# Reshaping a minibinder against a universal stress protein

The starting design was an 84-residue minibinder laid along an edge strand of a universal stress protein from Actinomycetota. All structures and outcomes here were computed, not measured.

Target: MRIRKLLLPTDGSEPARAAENMAVAFCNSMPECEVEVVTVIHPRQHIYSRSVPFAVQSTEEDVKRARALLSEVGDRVRSQITNPRASVYEQLLEHSSPATAIIQEAEISGEKTLIVIGNRGLGGFAGLALGSVSNQVLHGAKGPVLVAKVGDN

Starting binder: MKKKKKKKKYLIMVYLRIRVNKDDDDDENYKLFKDLSKKLKKIMKIIKKEQKGYKEKYILGSKEVKEDGEKYIQLEVVQWFEKK

Co-folded model of the target and the binder:
């Protein structure tokens, strides 16, 4: 049994860059590797408005921005991969809960998938503070999760 | 000529975690965790060799934990780099 797929959620933040670096390192150490770069936006049809001051749906500008982010991260990841049996692809997910979207995406293929996710910087236990999404993924995922952080001492 | 100084940083605090509940095929997930842990440790050695500063590596070890009624096995790794 071995992992052949990495799921790499990104929001473009510096903590997400730590996850990119670890995903590249894992991919380069594997016999073969599929890297799926994902980001999550709200559904284009409004299905949920609790707690949001305005009824927010993703717009065409939000979709365009998300696809640009995916392209940028995908290109950066590809440029660092040395594994000739690797592939990288991007996927835009639409869901009101980023954590749920990430967990469900990891389960879809039936393959064993490693979720590689970043974390927020400052504070928390031993300098590792979990953002709400990474904390939810860590507790909700059935498969393996790697949370990575780069910080100062 | 002095290279650009970088602040101290630690590259890892890393949690590698997998659920090991009976409904998740505990034997399969233990094997998967073992394989991933081995890869992670190898990656950390490579990262250490590629850094030019002094390195101090901590491996806190793998352990089983129970949270919110679920059982997990996890590996915690702390590694840092310090400019000499």
């Amino acid at each position: 049994m071995r992992i052949r797929k990495l799921l790499l959620p990104t929001d473009g933040s510096e903590p997400a860059r730590a996850a990119e670096n670890m995903a590249v390192a894992f991919c380069n150490s594997m016999p073969e590797c599929e890297v799926e770069v994902v980001t999550v936006i709200h559904p284009r049809q409004h299905i949920y408005s609790r707690s949001v001051p305005f009824a927010v749906q993703s717009t065409e500008e939000d979709v365009k921005r998300a696809r640009a982010l995916l392209s940028e991260v995908g290109d950066r990841v590809r440029s660092q991969i040395t594994n000739p049996r690797a592939s990288v692809y991007e996927q835009l997910l639409e869901h009101s809960s980023p954590a749920t979207a990430i967990i469900q995406e990891a389960e879809i293929s039936g393959e064993k998938t490693l979720i590689v996710i970043g974390n927020r910087g400052l504070g928390g236990f031993a300098g590792l503070a979990l953002g709400s999404v990474s904390n939810q993924v860590l507790h909700g995922a059935k498969g393996p999760v790697l949370v990575a952080k780069v910080g100062d001492n | 000529m002095k290279k650009k100084k970088k602040k101290k940083k630690y590259l890892i605090m890393v949690y590698l975690r997998i659920r090991v509940n009976k409904d998740d095929d505990d034997d399969e997930n233990y094997k998967l965790f073992k394989d991933l842990s081995k890869k992670l440790k190898k990656i950390m050695k490579i990262i250490k060799k590629e850094q030019k500063g002094y390195k101090e590596k901590y491996i806190l070890g793998s352990k089983e934990v129970k949270e919110d009624g679920e059982k997990y096995i996890q590996l915690e790794v702390v590694q840092w780099f310090e400019k000499k």

On the binder's first strand, M13, Y15 and R17 formed backbone hydrogen bonds with target K149, V147 and V145. Its helix set L32, L36, L40 and I43 against a largely hydrophobic patch including target I3, A25, F26, L114 and P144. Binder R19, E67 and Y72 hydrogen-bonded to target H139.

Each design was compared with its parent, the best design so far. Substitutions are always in the binder.

## The helix face and the paired strand

The first design, L32→W/I43→E, changed a leucine touching target I3, K112 and P144 and an isoleucine touching target A25 and F26. The predicted loss was large, and no reliable pose emerged. Extra bulk, a charge on a hydrophobic surface, or both may have been responsible.

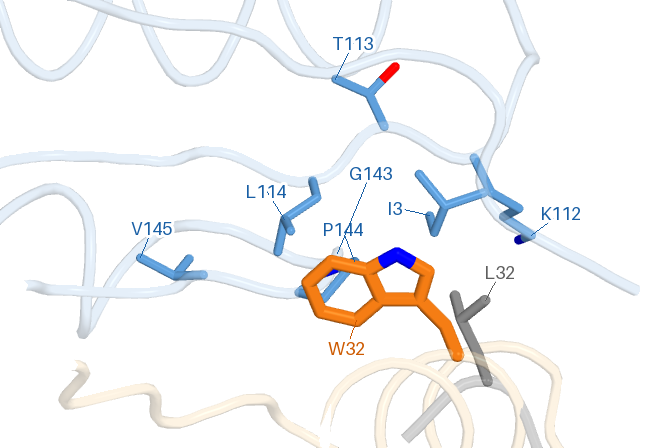
L32→W, overlaid on the parent's pose near target I3, K112 and P144, with the old side chain gray, the new one orange and target residues blue. Each close-up shows one of several predicted models, with close polar atoms joined by dashes; some don't hold up in repeat predictions, and the text doesn't count them.

In Y15→I/E28→W, the tyrosine had rested on target L128, while the glutamate had touched target M1 and formed a salt bridge with target K112. Predicted affinity held about level. I15 kept the L128 contact and backbone bond, and W28 only grazed target E111. Neither the ring nor the salt bridge seemed essential.

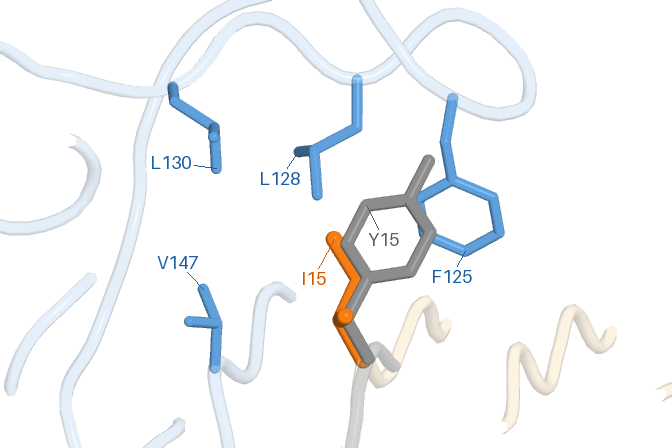
Y15→I beside target F125, L128 and V147.

M13→D/L36→W replaced a methionine against target L128 and a leucine against target I3, L114 and P144. This design was expected to be a much weaker binder. The pose shifted: D13 formed a salt bridge with target K149 but lost the backbone bond, and W36 lost target L114. A new ion pair apparently could not offset the disturbed fit.

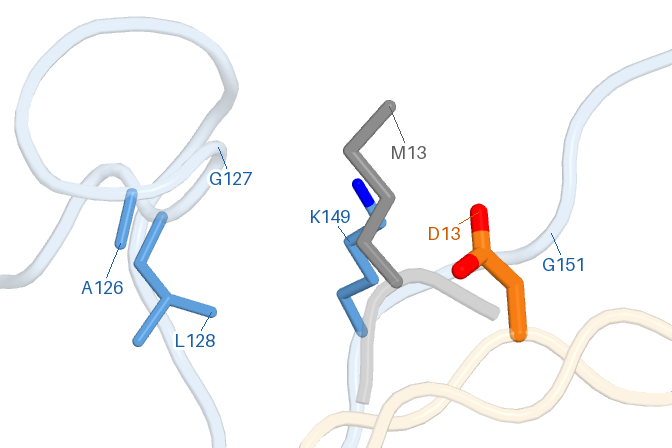
M13→D near target L128 and K149.

Next came L32→F/L40→M, at leucines facing target I3 and F26, respectively. Predicted affinity fell steeply, with no dependable placement of the binder. Both replacements were hydrophobic, suggesting that shape also mattered at one or both sites.

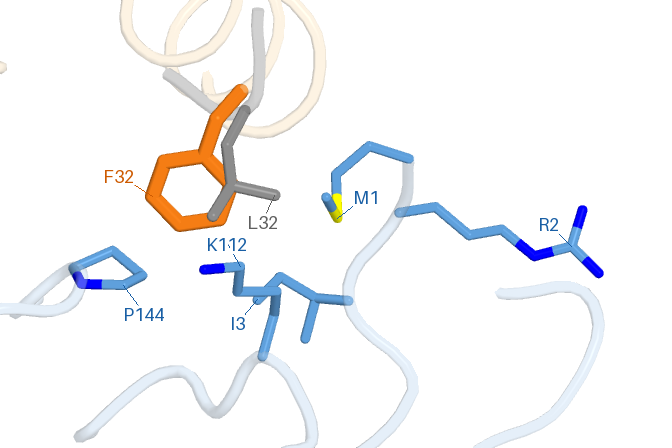
L32→F, overlaid on the parent's pose near target I3, K112 and P144.

I18→H/I43→L altered the strand's contact with target G143 and P144 and the helix's with target A25 and F26. The pair was computed to be strongly unfavorable. L43 kept its partners and added target M22, but H18 made no lasting contact and binder L40 left target F26. The more polar histidine may have suited the proline surface poorly.

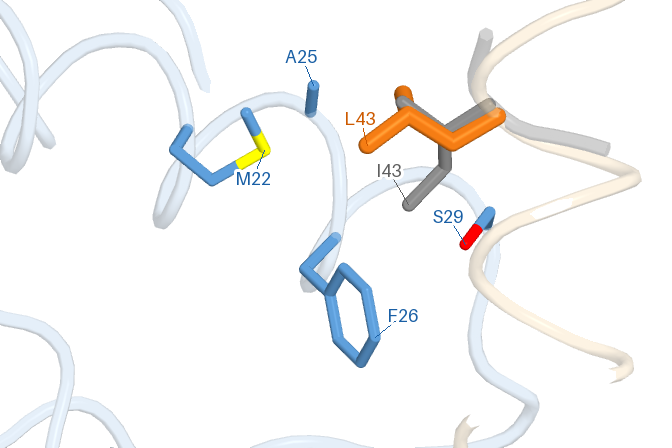
I43→L beside target M22, A25 and F26.

I18→V/L36→M changed two residues that both touched target P144. A large predicted loss followed. V18 no longer reached target G143, M36 kept the leucine's partners, and binder K39 came near the like-charged target R2. These modest changes did not fully explain the drop.

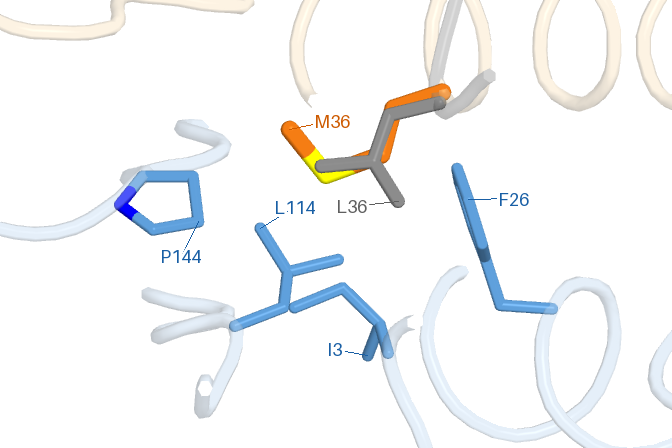
L36→M among target I3, F26, L114 and P144.

## The strand and its neighbors

L11→K/I12→L changed adjacent residues that had only brushed target K149 and, for L11, target V150. Predicted affinity rose, and this design became the parent. K11 made no persistent contact, but L12 reached target M22 and binder V14 gained target A148. Better hydrophobic packing plausibly helped, though neither substitution was tested alone.

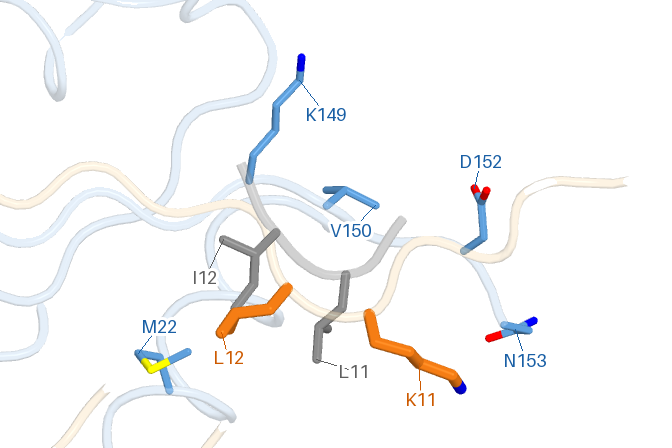
L11→K/I12→L near target M22, K149 and V150.

With L16→Y/E67→Y, tyrosines replaced a leucine against target L146 and a glutamate hydrogen-bonded to target H139. The design was expected to bind far more weakly and could not be placed reliably. Crowding at the strand or loss of the polar contact could have contributed.

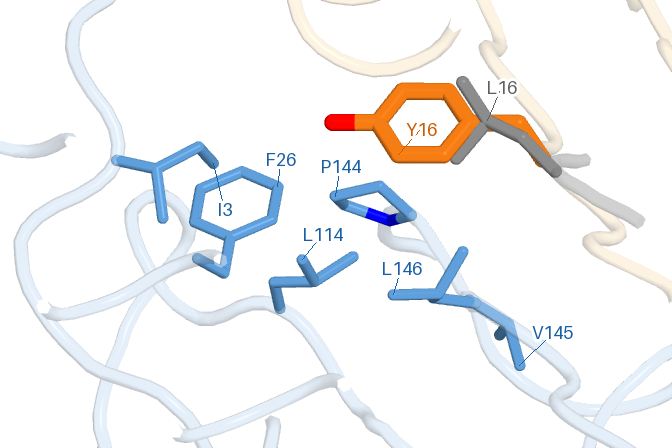
L16→Y, overlaid on the parent's pose near target F26, P144 and L146.

Before Y10→I/L40→F, the tyrosine lay against target G151 and D152, and the leucine against target F26 and L146. The result was a steep predicted loss. I10 lost touch with the target, F40 merely skimmed F26, and several strand contacts disappeared. The larger ring perhaps fitted poorly where leucine had sat.

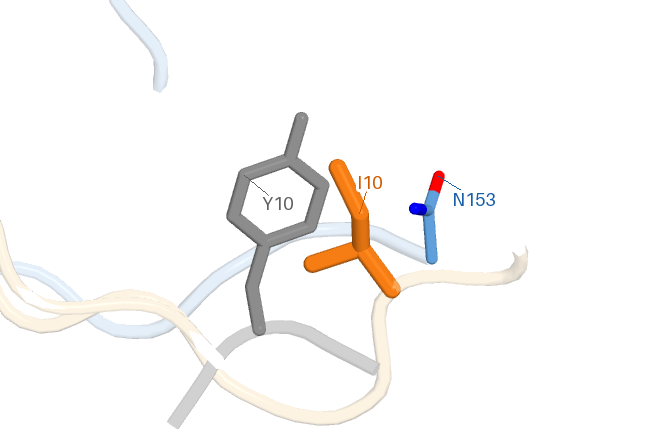
Y10→I near target N153, with the parent overlaid on the new pose.

## The helix and the outer strands

L32→E/G61→F changed a leucine touching target I3 and a glycine with no regular target contact. Predicted affinity dropped sharply. The pose moved, neither new residue engaged the target, and binder L36 lost target L114. The charge may have loosened the helix, or replacing glycine may have strained the binder.

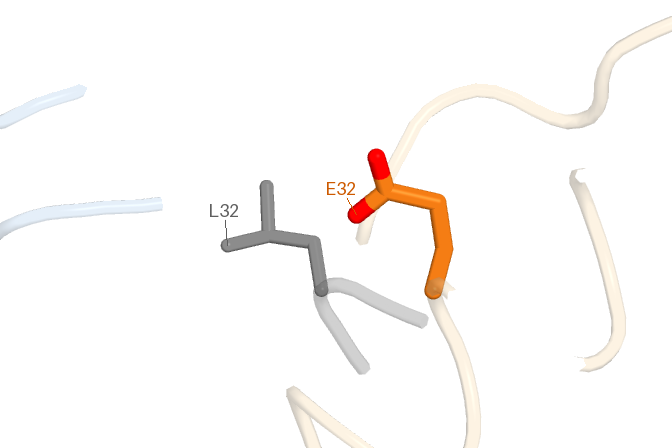
L32→E, with the parent overlaid on the new pose and no target residue close enough to draw.

In this parent, E28 only grazed target M1, while L40 met target F26 and L146. Substituting them as E28→S/L40→Q was computed to be highly unfavorable and left the pose uncertain. Since an earlier design had tolerated losing E28, polar glutamine on the hydrophobic face was the likelier cause.

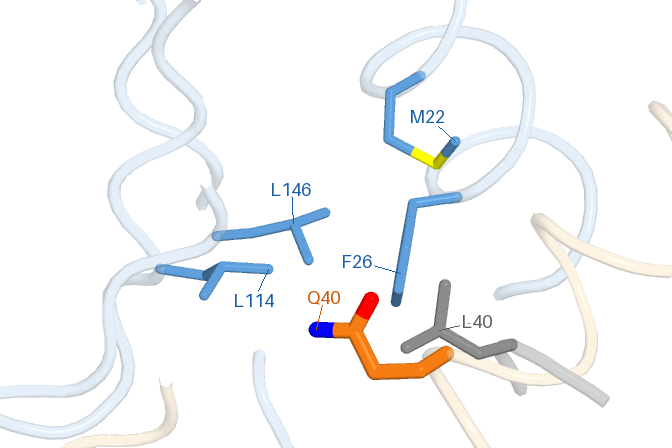
L40→Q, overlaid on the parent's pose near target F26, L114 and L146.

L32→Y/E76→W put aromatic rings at the contact with target I3 and at a position not engaging the target. Again the predicted loss was large, with no trustworthy pose. All the designs with a ring at 32 had fared this way, suggesting limited room, although each carried another substitution.

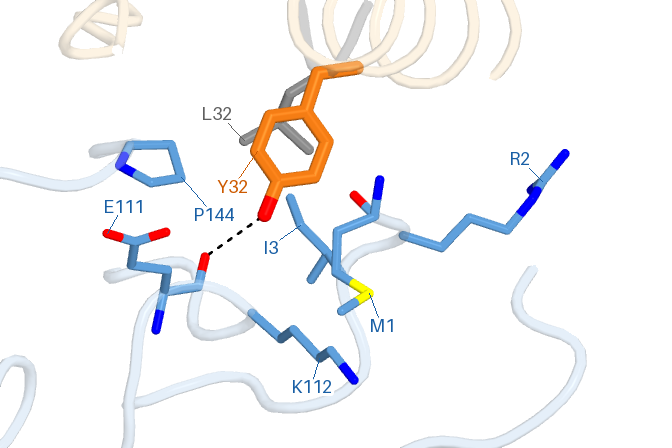
L32→Y near target I3, K112 and P144.

Y15→F/E76→F changed a tyrosine backbone-bonded to target V147 and the same unengaged glutamate. Predicted affinity was essentially unchanged. F15 kept its bond and met target L128 and L138, and F76 brushed target F125. Binder Y72 lost its bond to target H139, possibly cancelling any benefit.

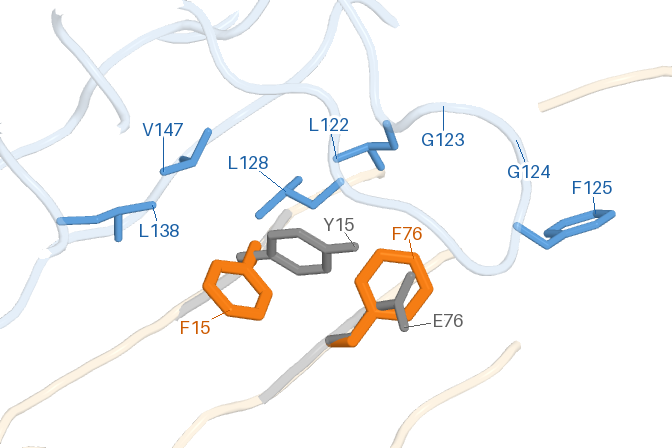
Y15→F/E76→F near target F125, L128, L138 and V147.

## Around target H139, F26 and K149

R17→K/L32→V shortened an arginine that touched target L138 and hydrogen-bonded to target H139, along with the leucine at target I3. A much weaker binder was expected. V32 touched target M1, I3 and P144, but both K17 and binder Y72 lacked the former bonds to H139. Lysine probably could not reproduce arginine's reach, though valine may have shared the blame.

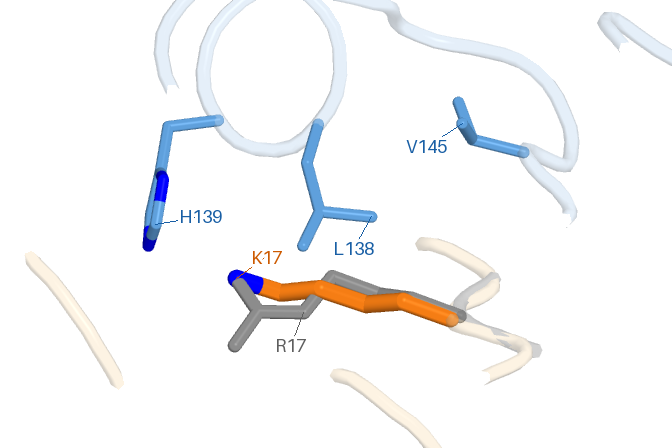
R17→K beside target L138, H139 and V145.

K8→Q/I43→K replaced a loop lysine in slight contact with target D152 and the isoleucine against target A25 and F26. Predicted affinity fell far. Q8 had no stable partner, K43 retained only A25, and binder L12 lost target M22. A charged side chain likely covered this hydrophobic patch poorly.

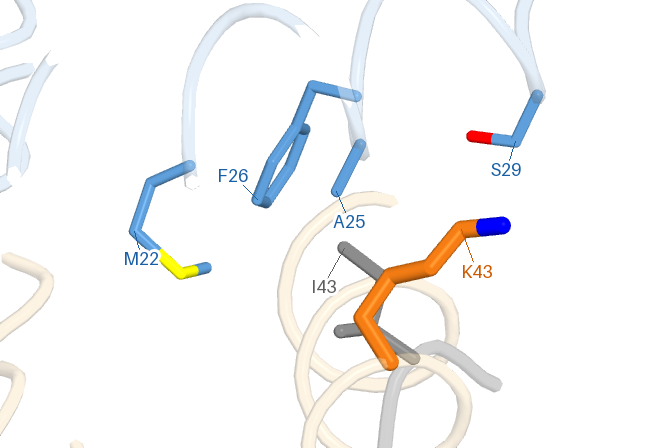
I43→K near target M22, A25 and F26.

M13→K/K39→I changed a methionine paired with target K149 and a lysine against target F26. This brought a predicted gain and a new parent. K13 preserved the backbone bond and contact, while I39 touched both target M1 and F26, and binder K31 and L32 reached target R2. Isoleucine plausibly extended the helix's hydrophobic face, but its share could not be separated from K13's.

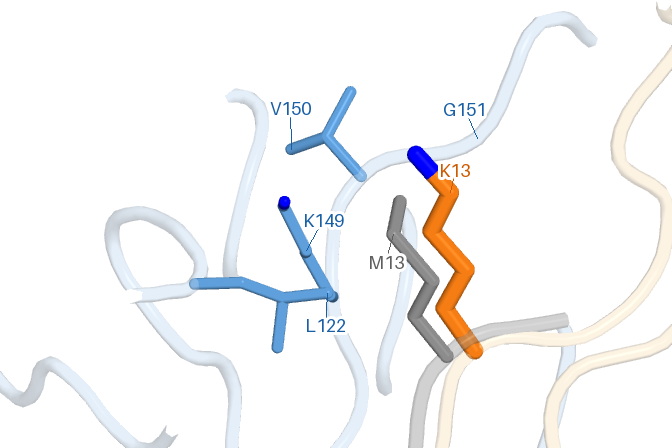
M13→K near target K149, V150 and G151.

## The binder's ends

K4→L/W80→S involved residues with no consistent target contact in the parent. The pair was computed to be roughly neutral, so the parent stayed. Neither replacement engaged the target. Elsewhere, binder K7 gained a salt bridge with target D152 while binder V14 lost packing, changes that may have balanced out.

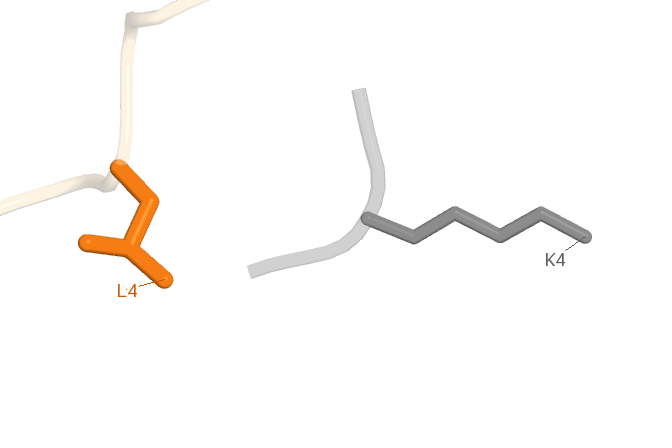
K4→L, with the parent overlaid on the new pose and no target residue close enough to draw.

## What the target asks of a binder

The best design carried L11→K/I12→L/M13→K/K39→I. It had a confidently modeled interface and was expected to be a much stronger binder than the start.

Final binder: MKKKKKKKKYKLKVYLRIRVNKDDDDDENYKLFKDLSKILKKIMKIIKKEQKGYKEKYILGSKEVKEDGEKYIQLEVVQWFEKK

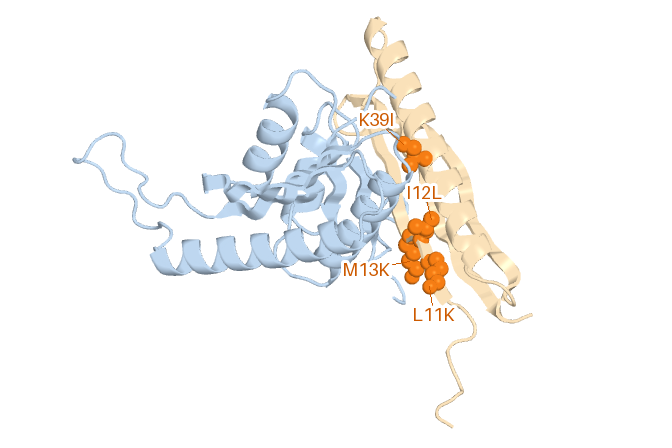
The final complex, with the target pale blue, the binder pale orange and the side chains that differ from the start as orange spheres.

The predictions favor a strand whose positions 13, 15 and 17 pair through the backbone with target K149, V147 and V145. Aliphatic L12, V14, L16 and I18 covered target M22, A148, L146 and P144. Position 15 accepted isoleucine or phenylalanine, and 13 accepted lysine.

On the helix, they favor L32, L36, I39, L40 and I43 over the surface formed by target M1, I3, A25, F26, L114 and P144. Around target H139, they favor keeping binder R17, R19, E67 and Y72, although R19 and Y72 were never substituted.

Because substitutions came in pairs, these preferences remain inferences. The predictions argue against large rings at 16, 32, 36 or 40 and against polar or charged residues at 18, 32, 40 or 43. Even conservative swaps at 18, 32, 36, 40 and 43 accompanied large predicted losses. Both predicted gains came from designs that left this core intact and added an aliphatic contact at its edge.